Shaping a minibinder against a DUF3231 family protein

The target is a DUF3231 family protein from Clostridia, or possibly one domain of it: MILKAIRSSITNDEIRSMWTGILKEAVETLDNYIKYLKLKGWLNIPPSYPHIPSGTNEKIDTGEAFFLWDHLAFRNDNIELTQHFYAYANDVDFKILLKEGLEETLKKQAKMLEKELRKFGIPLPVRPPNVIPSVENTHIMHDDNIFRQLFFGVQGAVIIHAHALLKSTTNDRIRKIFKDLLISEVNIQDNLILFGKFKGWLNPAPEYGTST

The starting design is a 65-residue minibinder: SVDIEKVMDEEMEIFKEYKREGKSAQDFMEAVIDLIEKNKLEKHPEKLDILINRSIILIFLFIIN

Here is the predicted structure of the unmutated complex.
């Protein structure tokens, strides 16, 4: 409901801001509920991840280990895709946004996740080449189409982060990583809506009673 | 003894009502905690686990649905 309401509120920035606030409150509620259940001893603890290096005192469960691995693999895929988007994009503002997302968000998140995987002795997923590809024929992909692919990808990432958040019941710090990733992605989604409206690359959802 | 199916049905009705009324995820969380305590589910770990796993999913549905 909340994420659907945010997606449906592209046109009205004030309504979208209200739903974004409600989302952040619901995310905090979920985190607080899990903490309360742990305090009461009411949670059934999933199996511990057994390969944690000696000298690491922090424990995680097998699900948390999987979600850390999965998130790094996912961010690596996003990095590779964003490098291709940057190579094909022609609009100067859009190239700046893509480069900023690549360097200040995706690569930093991947580096943080890699540090966590190494800490817990989790094998690293396959990493894509760290290069922007050389392309000769950029008119094949139009910037508005690249933008829509990016926008849909961010919507999917919100769901992926939310799922990891709800499943990370053992380690409060690991759950906070997924909470912070979720909130970061929602803020990116809002920025993409503003950018897409500025460029005319978004098709706002029809208002009630204005669609056929 | 605790009829977990009745408790689960009550939880679902609370969820549906709170979504219709626009109540917060926090309000729902508090209602579930009250339901656990009212039915003394802490004395029935396997039944408590069933309710908790669904309550986490229901709070998650406040977020995504």
């Amino acid at each position: 409901m909340i994420l659907k309401a945010i997606r449906s509120s592209i046109t009205n920035d004030e309504i979208r801001s209200m739903w974004t606030g409600i989302l952040k409150e619901a995310v905090e509620t979920l985190d607080n509920y899990i903490k309360y259940l742990k305090l009461k001893g009411w949670l059934n603890i999933p199996p511990s991840y057994p390969h944690i290096p000696s000298g690491t005192n922090e424990k995680i469960d097998t699900g948390e280990a999987f979600f850390l691995w999965d998130h790094l693999a996912f961010r690596n895929d996003n990095i590779e895709l964003t490098q291709h988007f940057y190579a094909y994009a022609n609009d100067v503002d859009f190239k700046i946004l893509l480069k900023e997302g690549l360097e200040e968000t995706l690569k930093k998140q991947a580096k943080m996740l890699e540090k966590e995987l190494r800490k817990f002795g989790i094998p690293l997923p396959v990493r894509p080449p760290n290069v922007i590809p050389s392309v000769e024929n950029t008119h094949i992909m139009h910037d508005d189409n690249i933008f829509r692919q990016l926008f849909f990808g961010v919507q999917g990432a919100v769901i992926i982060h939310a799922h990891a958040l709800l499943k990370s019941t053992t380690n409060d710090r690991i759950r906070k990583i997924f909470k912070d990733l979720l909130i970061s992605e929602v803020n990116i989604q809002d920025n993409l809506i503003l950018f897409g409206k500025f460029k005319g690359w978004l098709n706002p959802a029809p208002e009630y009673g204005t669609s056929t | 003894s605790v009829d977990i199916e009745k408790v689960m049905d009550e939880e679902m009705e609370i969820f549906k009502e709170y979504k219709r009324e626009g109540k917060s995820a926090q309000d729902f969380m508090e209602a579930v905690i009250d339901l656990i305590e009212k039915n003394k589910l802490e004395k029935h770990p396997e039944k408590l686990d069933i309710l908790i796993n669904r309550s986490i999913i229901l709070i998650f549905l406040f977020i995504i649905n």

Every structure and binding effect described here is computed rather than measured.

The binder lays its second and third helices against a largely helical, hydrophobic surface. Its Met29, Ser55, Ile56 and Ile59 surround target Tyr33, with Ser55 making a hydrogen bond. Its Ile36, Glu42, Leu48 and Ile52 gather around target Trp42, while its tail meets the target's N-terminus. Each step alters the current lead, the best design so far, which at first is the starting design.

Q: Binder Ile33 touches target Tyr36, and binder Ile59 rests on target Leu30 and Tyr33. Would Ile33Leu with Ile59Lys improve predicted binding?

A: No, it is a large setback, and no reliable binding pose emerges. A charge in a hydrophobic patch is a likely cause, though Ile33Leu may contribute.

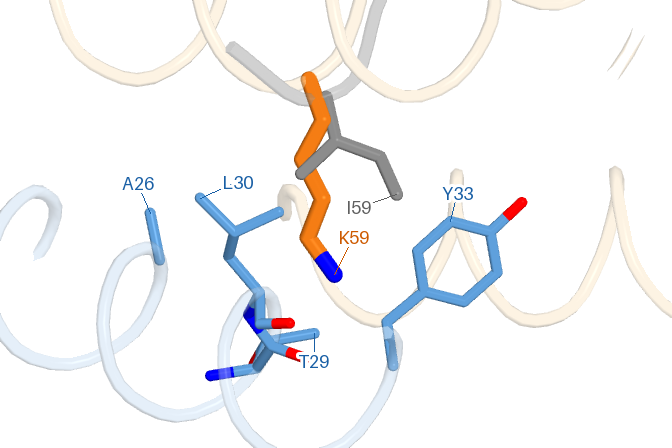
Ile59Lys near target Leu30 and Tyr33, with the old side chain gray, the new one orange and target residues blue. Here and below, any dashes link polar atoms that lie close in one sampled model; the text counts only contacts that most of the models share.

Q: Binder Ala25 meets target Ala26 and Thr29, and binder Val32 grazes target Tyr33. Is it true that Ala25Pro with Val32Gly is predicted to bind more poorly?

A: Yes. The proline keeps alanine's contacts, but the glycine has no steady partner, and binder Ser55 loses its hydrogen bond. Both new residues tend to destabilize helices, which may explain the decline.

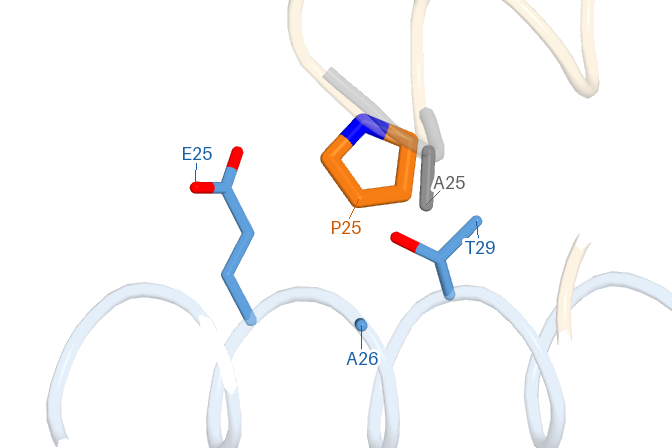
Ala25Pro beside target Glu25, Ala26 and Thr29.

Q: Binder Gln26 brushes target Thr29, and binder Ile36 lies against target Trp42. If we make Gln26Glu and Ile36Trp, do we lose predicted affinity?

A: Yes, it falls sharply, leaving no convincing complex. Tryptophan may be too bulky here, although the added charge could also matter.

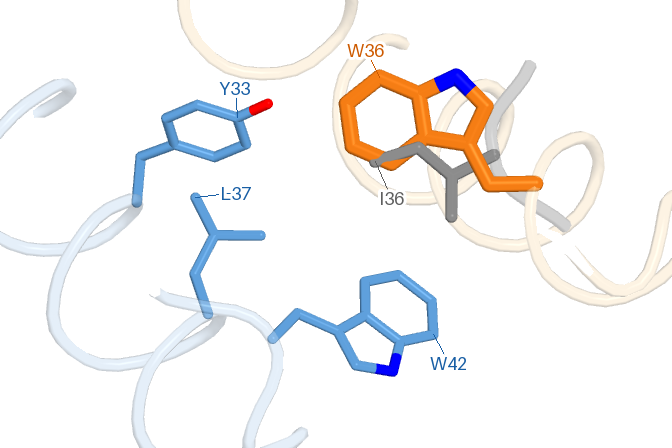
Ile36Trp with target Tyr33, Leu37 and Trp42.

Q: Binder Ile52 sits against target Leu37 and Trp42, and binder Ile64 against target Leu3. Suppose Ile52Phe and Ile64Val were present. Would we expect a poorer binder?

A: Yes, a far poorer one, with no dependable pose. The rigid ring may not fit where isoleucine does, but its effect is not isolated.

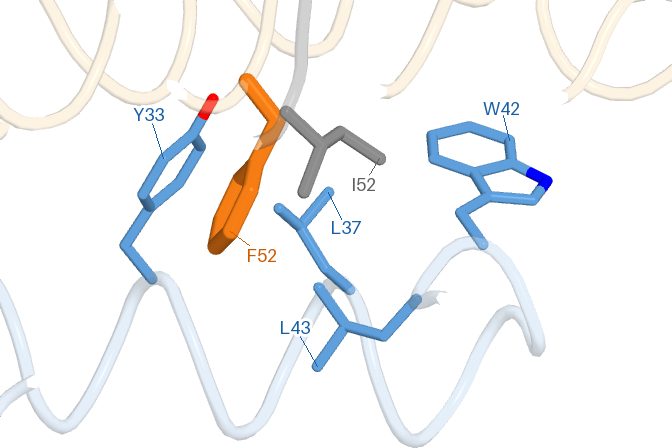
Ile52Phe among target Tyr33, Leu37, Trp42 and Leu43.

Q: Binder Glu37 skims target Tyr36 and Trp42, and binder Asp49 touches target Asn44. Would Glu37Arg with Asp49Ala improve on the current lead?

A: No, a setback is predicted. The arginine gains a hydrogen bond to target Tyr36, but the alanine hardly reaches Asn44, a loss that may outweigh the gain.

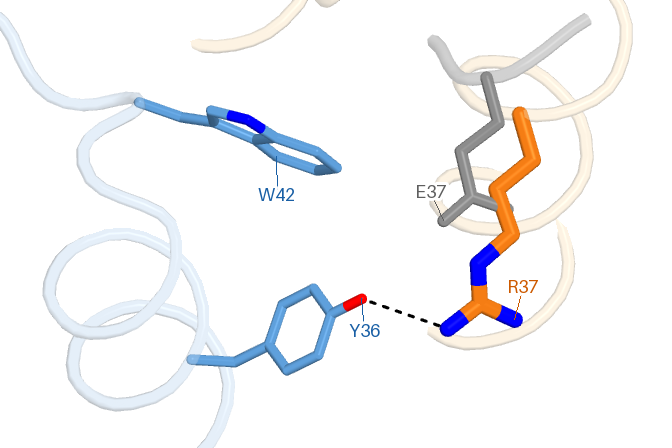
Glu37Arg beside target Tyr36 and Trp42.

Q: Binder Ile52 still contacts target Leu37 and Trp42, and binder Ile64 target Leu3. Is a colleague right to expect weaker binding from Ile52Leu with Ile64Gln?

A: Yes, predicted binding is far weaker. The leucine keeps both partners, while the glutamine trades Leu3 for a backbone hydrogen bond with target Met1. These contacts do not readily explain so large a drop.

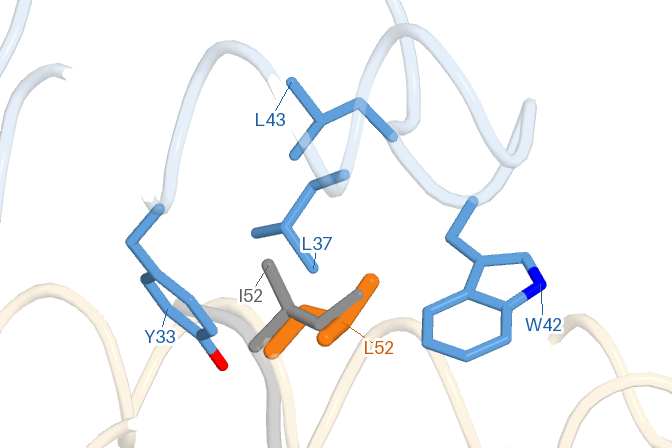
Ile52Leu among target Tyr33, Leu37, Trp42 and Leu43.

Q: Binder Gln26 just reaches target Thr29, and binder Phe60 leans on target Ala162 and Leu166. Do Gln26Lys and Phe60Leu cost predicted affinity?

A: No, it is about the same, and the starting design remains the current lead. The leucine retains only Leu166, suggesting that a ring is dispensable here.

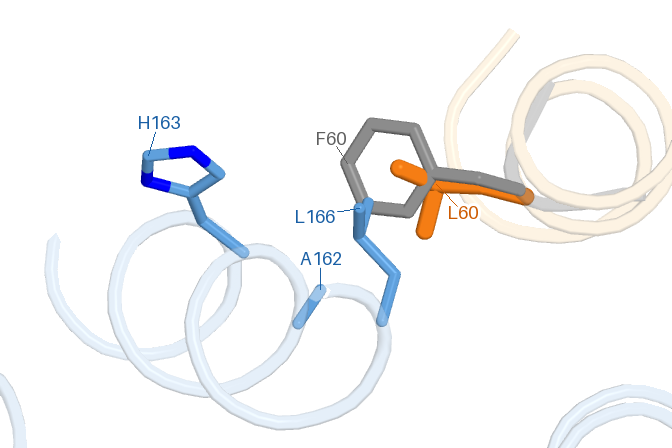
Phe60Leu near target Ala162, His163 and Leu166.

Q: Binder Ile33 and Ile36 touch target Tyr36 and Trp42, respectively. With Ile33Tyr and Ile36Tyr present, would modelled binding be poorer?

A: Yes, much poorer, and the binder cannot be placed with confidence. Two added rings probably crowd the target's own aromatic side chains.

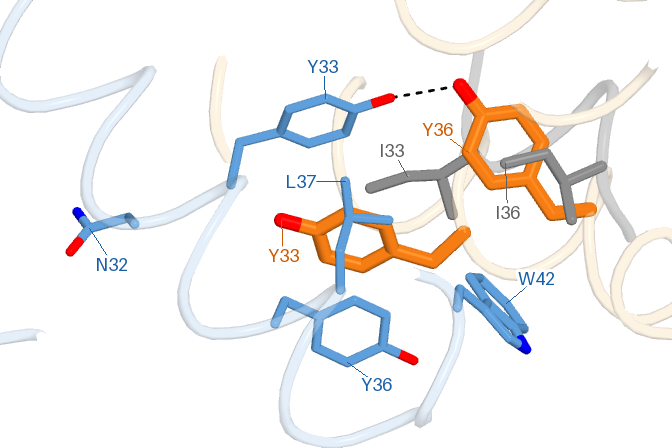
Ile33Tyr and Ile36Tyr facing target Tyr33, Tyr36 and Trp42.

Q: Binder Phe62 grazes target Ile2, and binder Ile64 contacts target Leu3. Would Phe62Tyr with Ile64Lys improve predicted binding?

A: No, it is a lateral change and is not kept. The tyrosine brushes target Ile2 and Ile22, and the lysine target Trp19 and Ile22. Other contacts shift too, and position 64 appears not to need a hydrophobic residue.

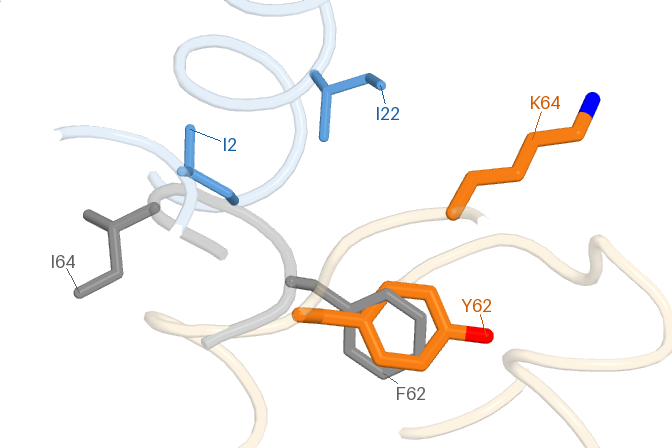
Ile64Lys and Phe62Tyr near target Ile2 and Ile22, with the old binder overlaid on the new pose.

Q: Binder Met29 touches target Thr29 and Tyr33, and binder Phe60 target Ala162 and Leu166. Is it true that Met29Ala with Phe60Met weakens predicted binding?

A: No, it is predicted to bind more strongly and becomes the current lead. The alanine keeps target Tyr33, while the new methionine holds both of phenylalanine's partners and adds target Leu165. A flexible chain may fit that patch better, though either replacement could supply the gain.

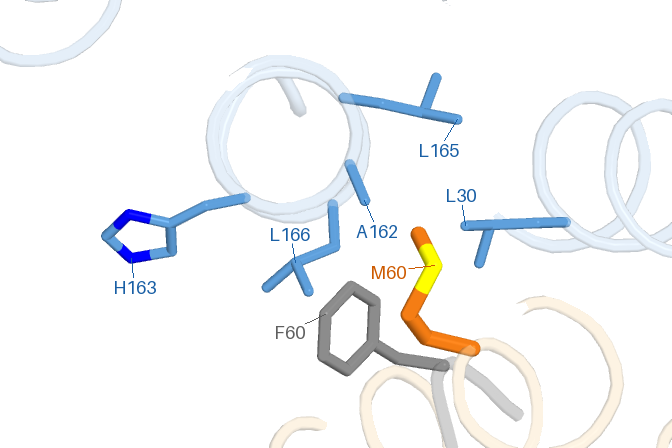
Phe60Met with target Leu30, Ala162, Leu165 and Leu166.

Q: Binder Ile56 nestles among target Tyr33, Leu37 and Leu166, and binder Ile59 meets target Leu30 and Tyr33. If we make Ile56Tyr and Ile59Phe, does computed affinity fall?

A: Yes. The phenylalanine keeps its partners, but the tyrosine exchanges Leu37 and Leu166 for target Leu43 and Thr169. Binder Met60 loses target Ala162 and Leu165, suggesting that the rings disturb neighboring packing.

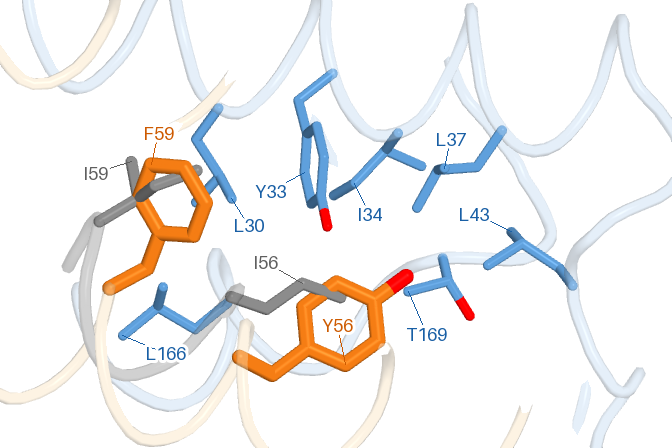
Ile56Tyr and Ile59Phe among target Leu30, Tyr33, Leu43 and Thr169.

Q: Binder Ile33 now contacts target Tyr33 and Tyr36, and binder Met60 target Ala162, Leu165 and Leu166. Suppose we add Ile33Tyr and Met60Leu. Would predicted binding suffer?

A: Yes, severely, with no trustworthy pose. Leucine at 60 is tolerated in an earlier step, whereas both variants carrying Ile33Tyr fare badly, so the bulky tyrosine is the likelier cause.

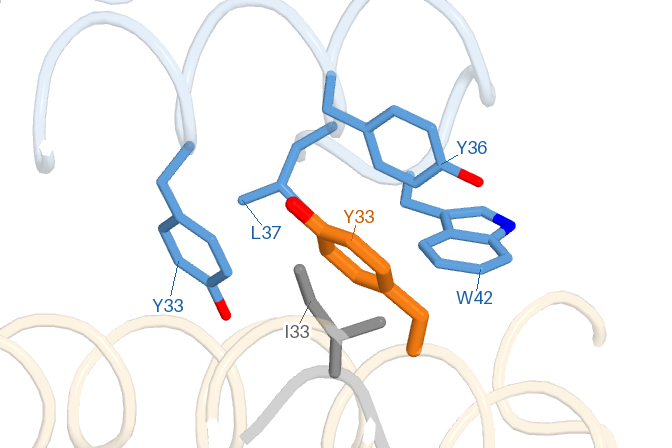
Ile33Tyr beside target Tyr33, Tyr36, Leu37 and Trp42.

Q: Binder Gln26 lightly touches target Thr29, and binder Asp49 adjoins target Asn44. Would switching to Gln26Tyr with Asp49Asn be an improvement?

A: No, it is a predicted setback. Both positions keep their contacts, though binder Met60 loses target Leu165. The cause is unclear, but both steps that remove the charge at 49 lose ground.

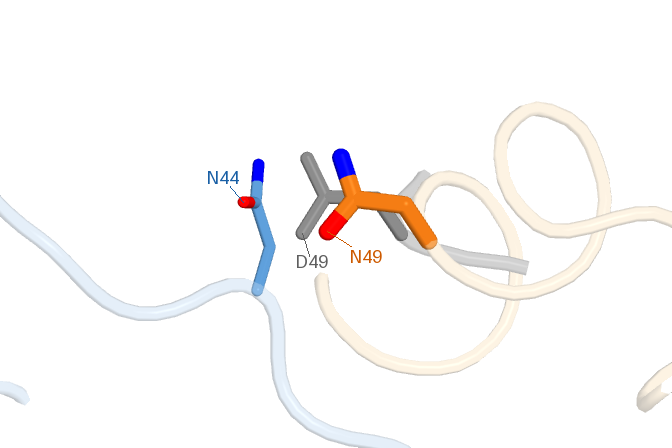
Asp49Asn next to target Asn44.

Q: Binder Ala25 faces target Ala26 and Thr29, and binder Ile59 target Leu30 and Tyr33. My colleague expects Ala25Leu with Ile59Val to bind more poorly. Do the predictions agree?

A: Yes. The leucine keeps alanine's partners, but the valine only skims target Leu30 and Leu166, and binder Ile56 and Met60 lose contacts. New backbone hydrogen bonds to target Met1 apparently cannot offset a looser center.

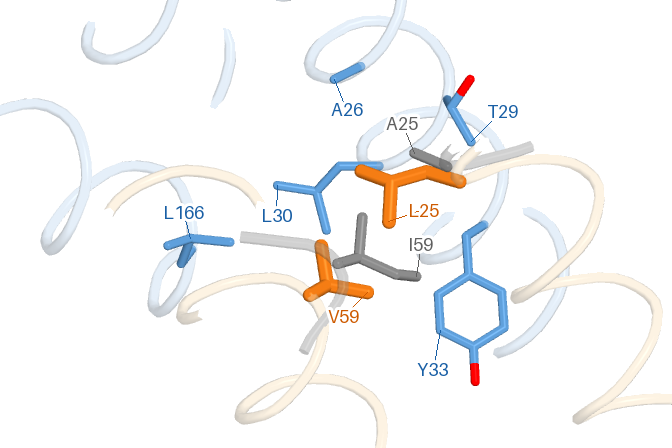
Ile59Val and Ala25Leu with target Ala26, Thr29, Leu30 and Tyr33.

Q: In the current lead, binder Ile63 touches target Leu23, Ala26 and Val27, and binder Ile64 target Ile159. If we make Ile63Ala and Ile64Glu, do we lose predicted affinity?

A: No, we gain it, and both replacements are carried forward. The alanine meets target Ile22 and the glutamate target Met1. Binder Ile59 gains target Thr29, while binder Met60 trades target Ala162 for Val27 and Leu30. Less bulk at the helix end may let these neighbors settle better.

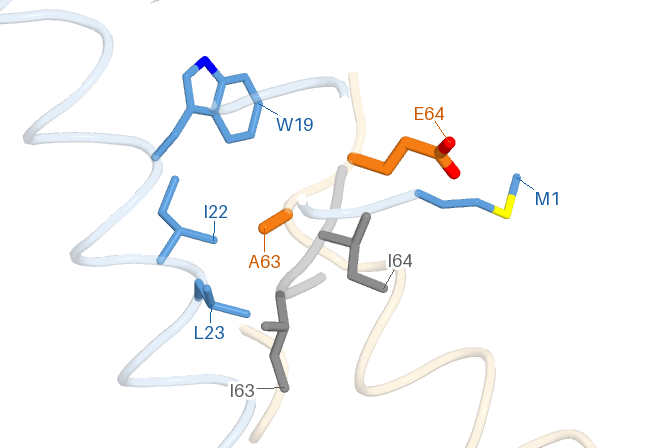
Ile63Ala and Ile64Glu near target Met1, Ile22 and Leu23, with the old binder overlaid on the new pose.

Q: Binder Leu48 presses against target Trp42, which binder Glu42 grazes. Suppose Glu42Lys and Leu48Glu were present. Would we expect a poorer binder?

A: Yes, a far poorer one. Neither new residue holds a steady target contact, although binder Asp49 gains a hydrogen bond to target Asn44. Removing hydrophobic cover from the tryptophan is a plausible cause, and the charge reversal may contribute.

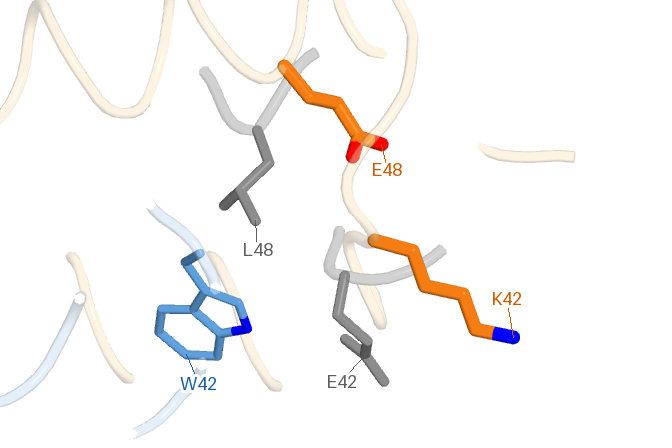
Leu48Glu and Glu42Lys around target Trp42.

Q: Binder Ala25 contacts target Ala26 and Thr29, while binder Ile57 has no lasting target contact. Would Ala25Ser with Ile57Val improve predicted binding?

A: Yes, and this variant becomes the current lead. The serine keeps both contacts and hydrogen-bonds to target Thr29, which also gains a backbone hydrogen bond with binder Gln26. Binder Ile59 adds target Ala26, and binder Ala63 target Leu23. The small hydroxyl probably helps, though the valine, still off the interface, could act indirectly.

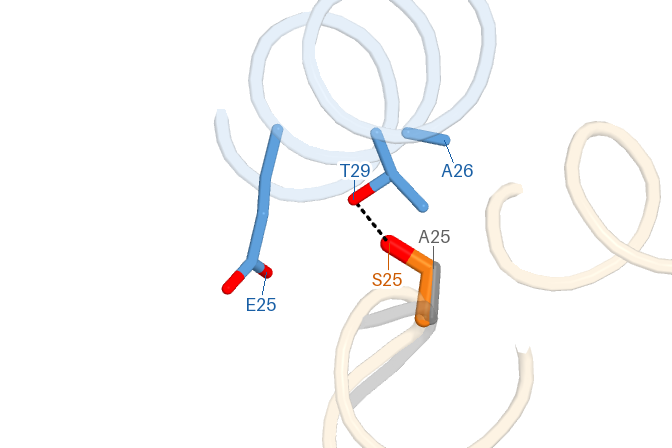
Ala25Ser beside target Glu25, Ala26 and Thr29.

Q: Binder Glu42 now rests on target Trp42, and binder Ala63 on target Ile22 and Leu23. Is it true that Glu42Phe with Ala63Leu weakens modelled binding?

A: Yes, greatly. The phenylalanine keeps Trp42, but the leucine shifts to target Trp19 and Ile22. Binder Gln26 loses its hydrogen bond, binder Ile33 loses target Trp42, and binder Ile59 loses target Ala26. Renewed bulk at 63 may displace the binder, though Glu42Phe could share the blame.

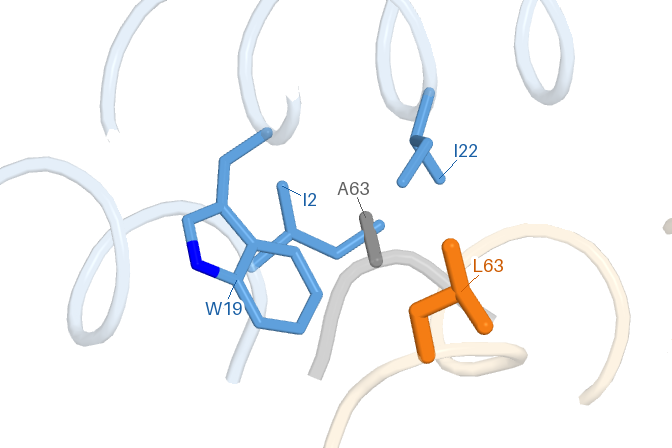
Ala63Leu near target Ile2, Trp19 and Ile22, with the old binder overlaid on the new pose.

The best design overall carries Ala25Ser, Met29Ala, Ile57Val, Phe60Met, Ile63Ala and Ile64Glu: SVDIEKVMDEEMEIFKEYKREGKSSQDFAEAVIDLIEKNKLEKHPEKLDILINRSIVLIMLFAEN

It is predicted to bind far better than the starting design, with a confidently modelled interface.

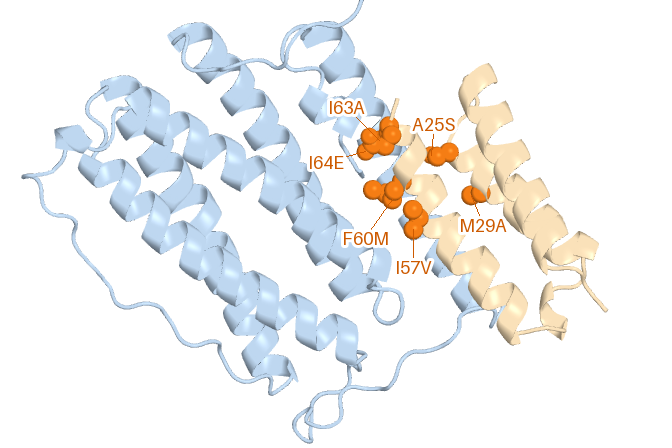
The final complex, with the target pale blue, the binder pale orange and side chains that differ from the start as orange spheres.

Because replacements come in pairs, preferences at single positions are inferences. The predictions favor an aliphatic core: binder Ile33, Ile36, Leu48 and Ile52 around target Trp42, binder Ile56 and Ile59 against target Leu30 and Tyr33, and a flexible binder Met60 reaching target Val27, Leu30 and Leu166. Around this core they favor alanine at binder positions 29 and 63, serines at 25 and 55 that hydrogen-bond to target Thr29 and Tyr33, and aspartate at 49 beside target Asn44. Binder position 64 accepts a charge.

In the binder, the predictions argue against aromatic rings at 33, 36, 52, 56 and 59, charges at 48 and 59, a shorter side chain at 59, renewed bulk at 63, and proline or glycine in the second helix.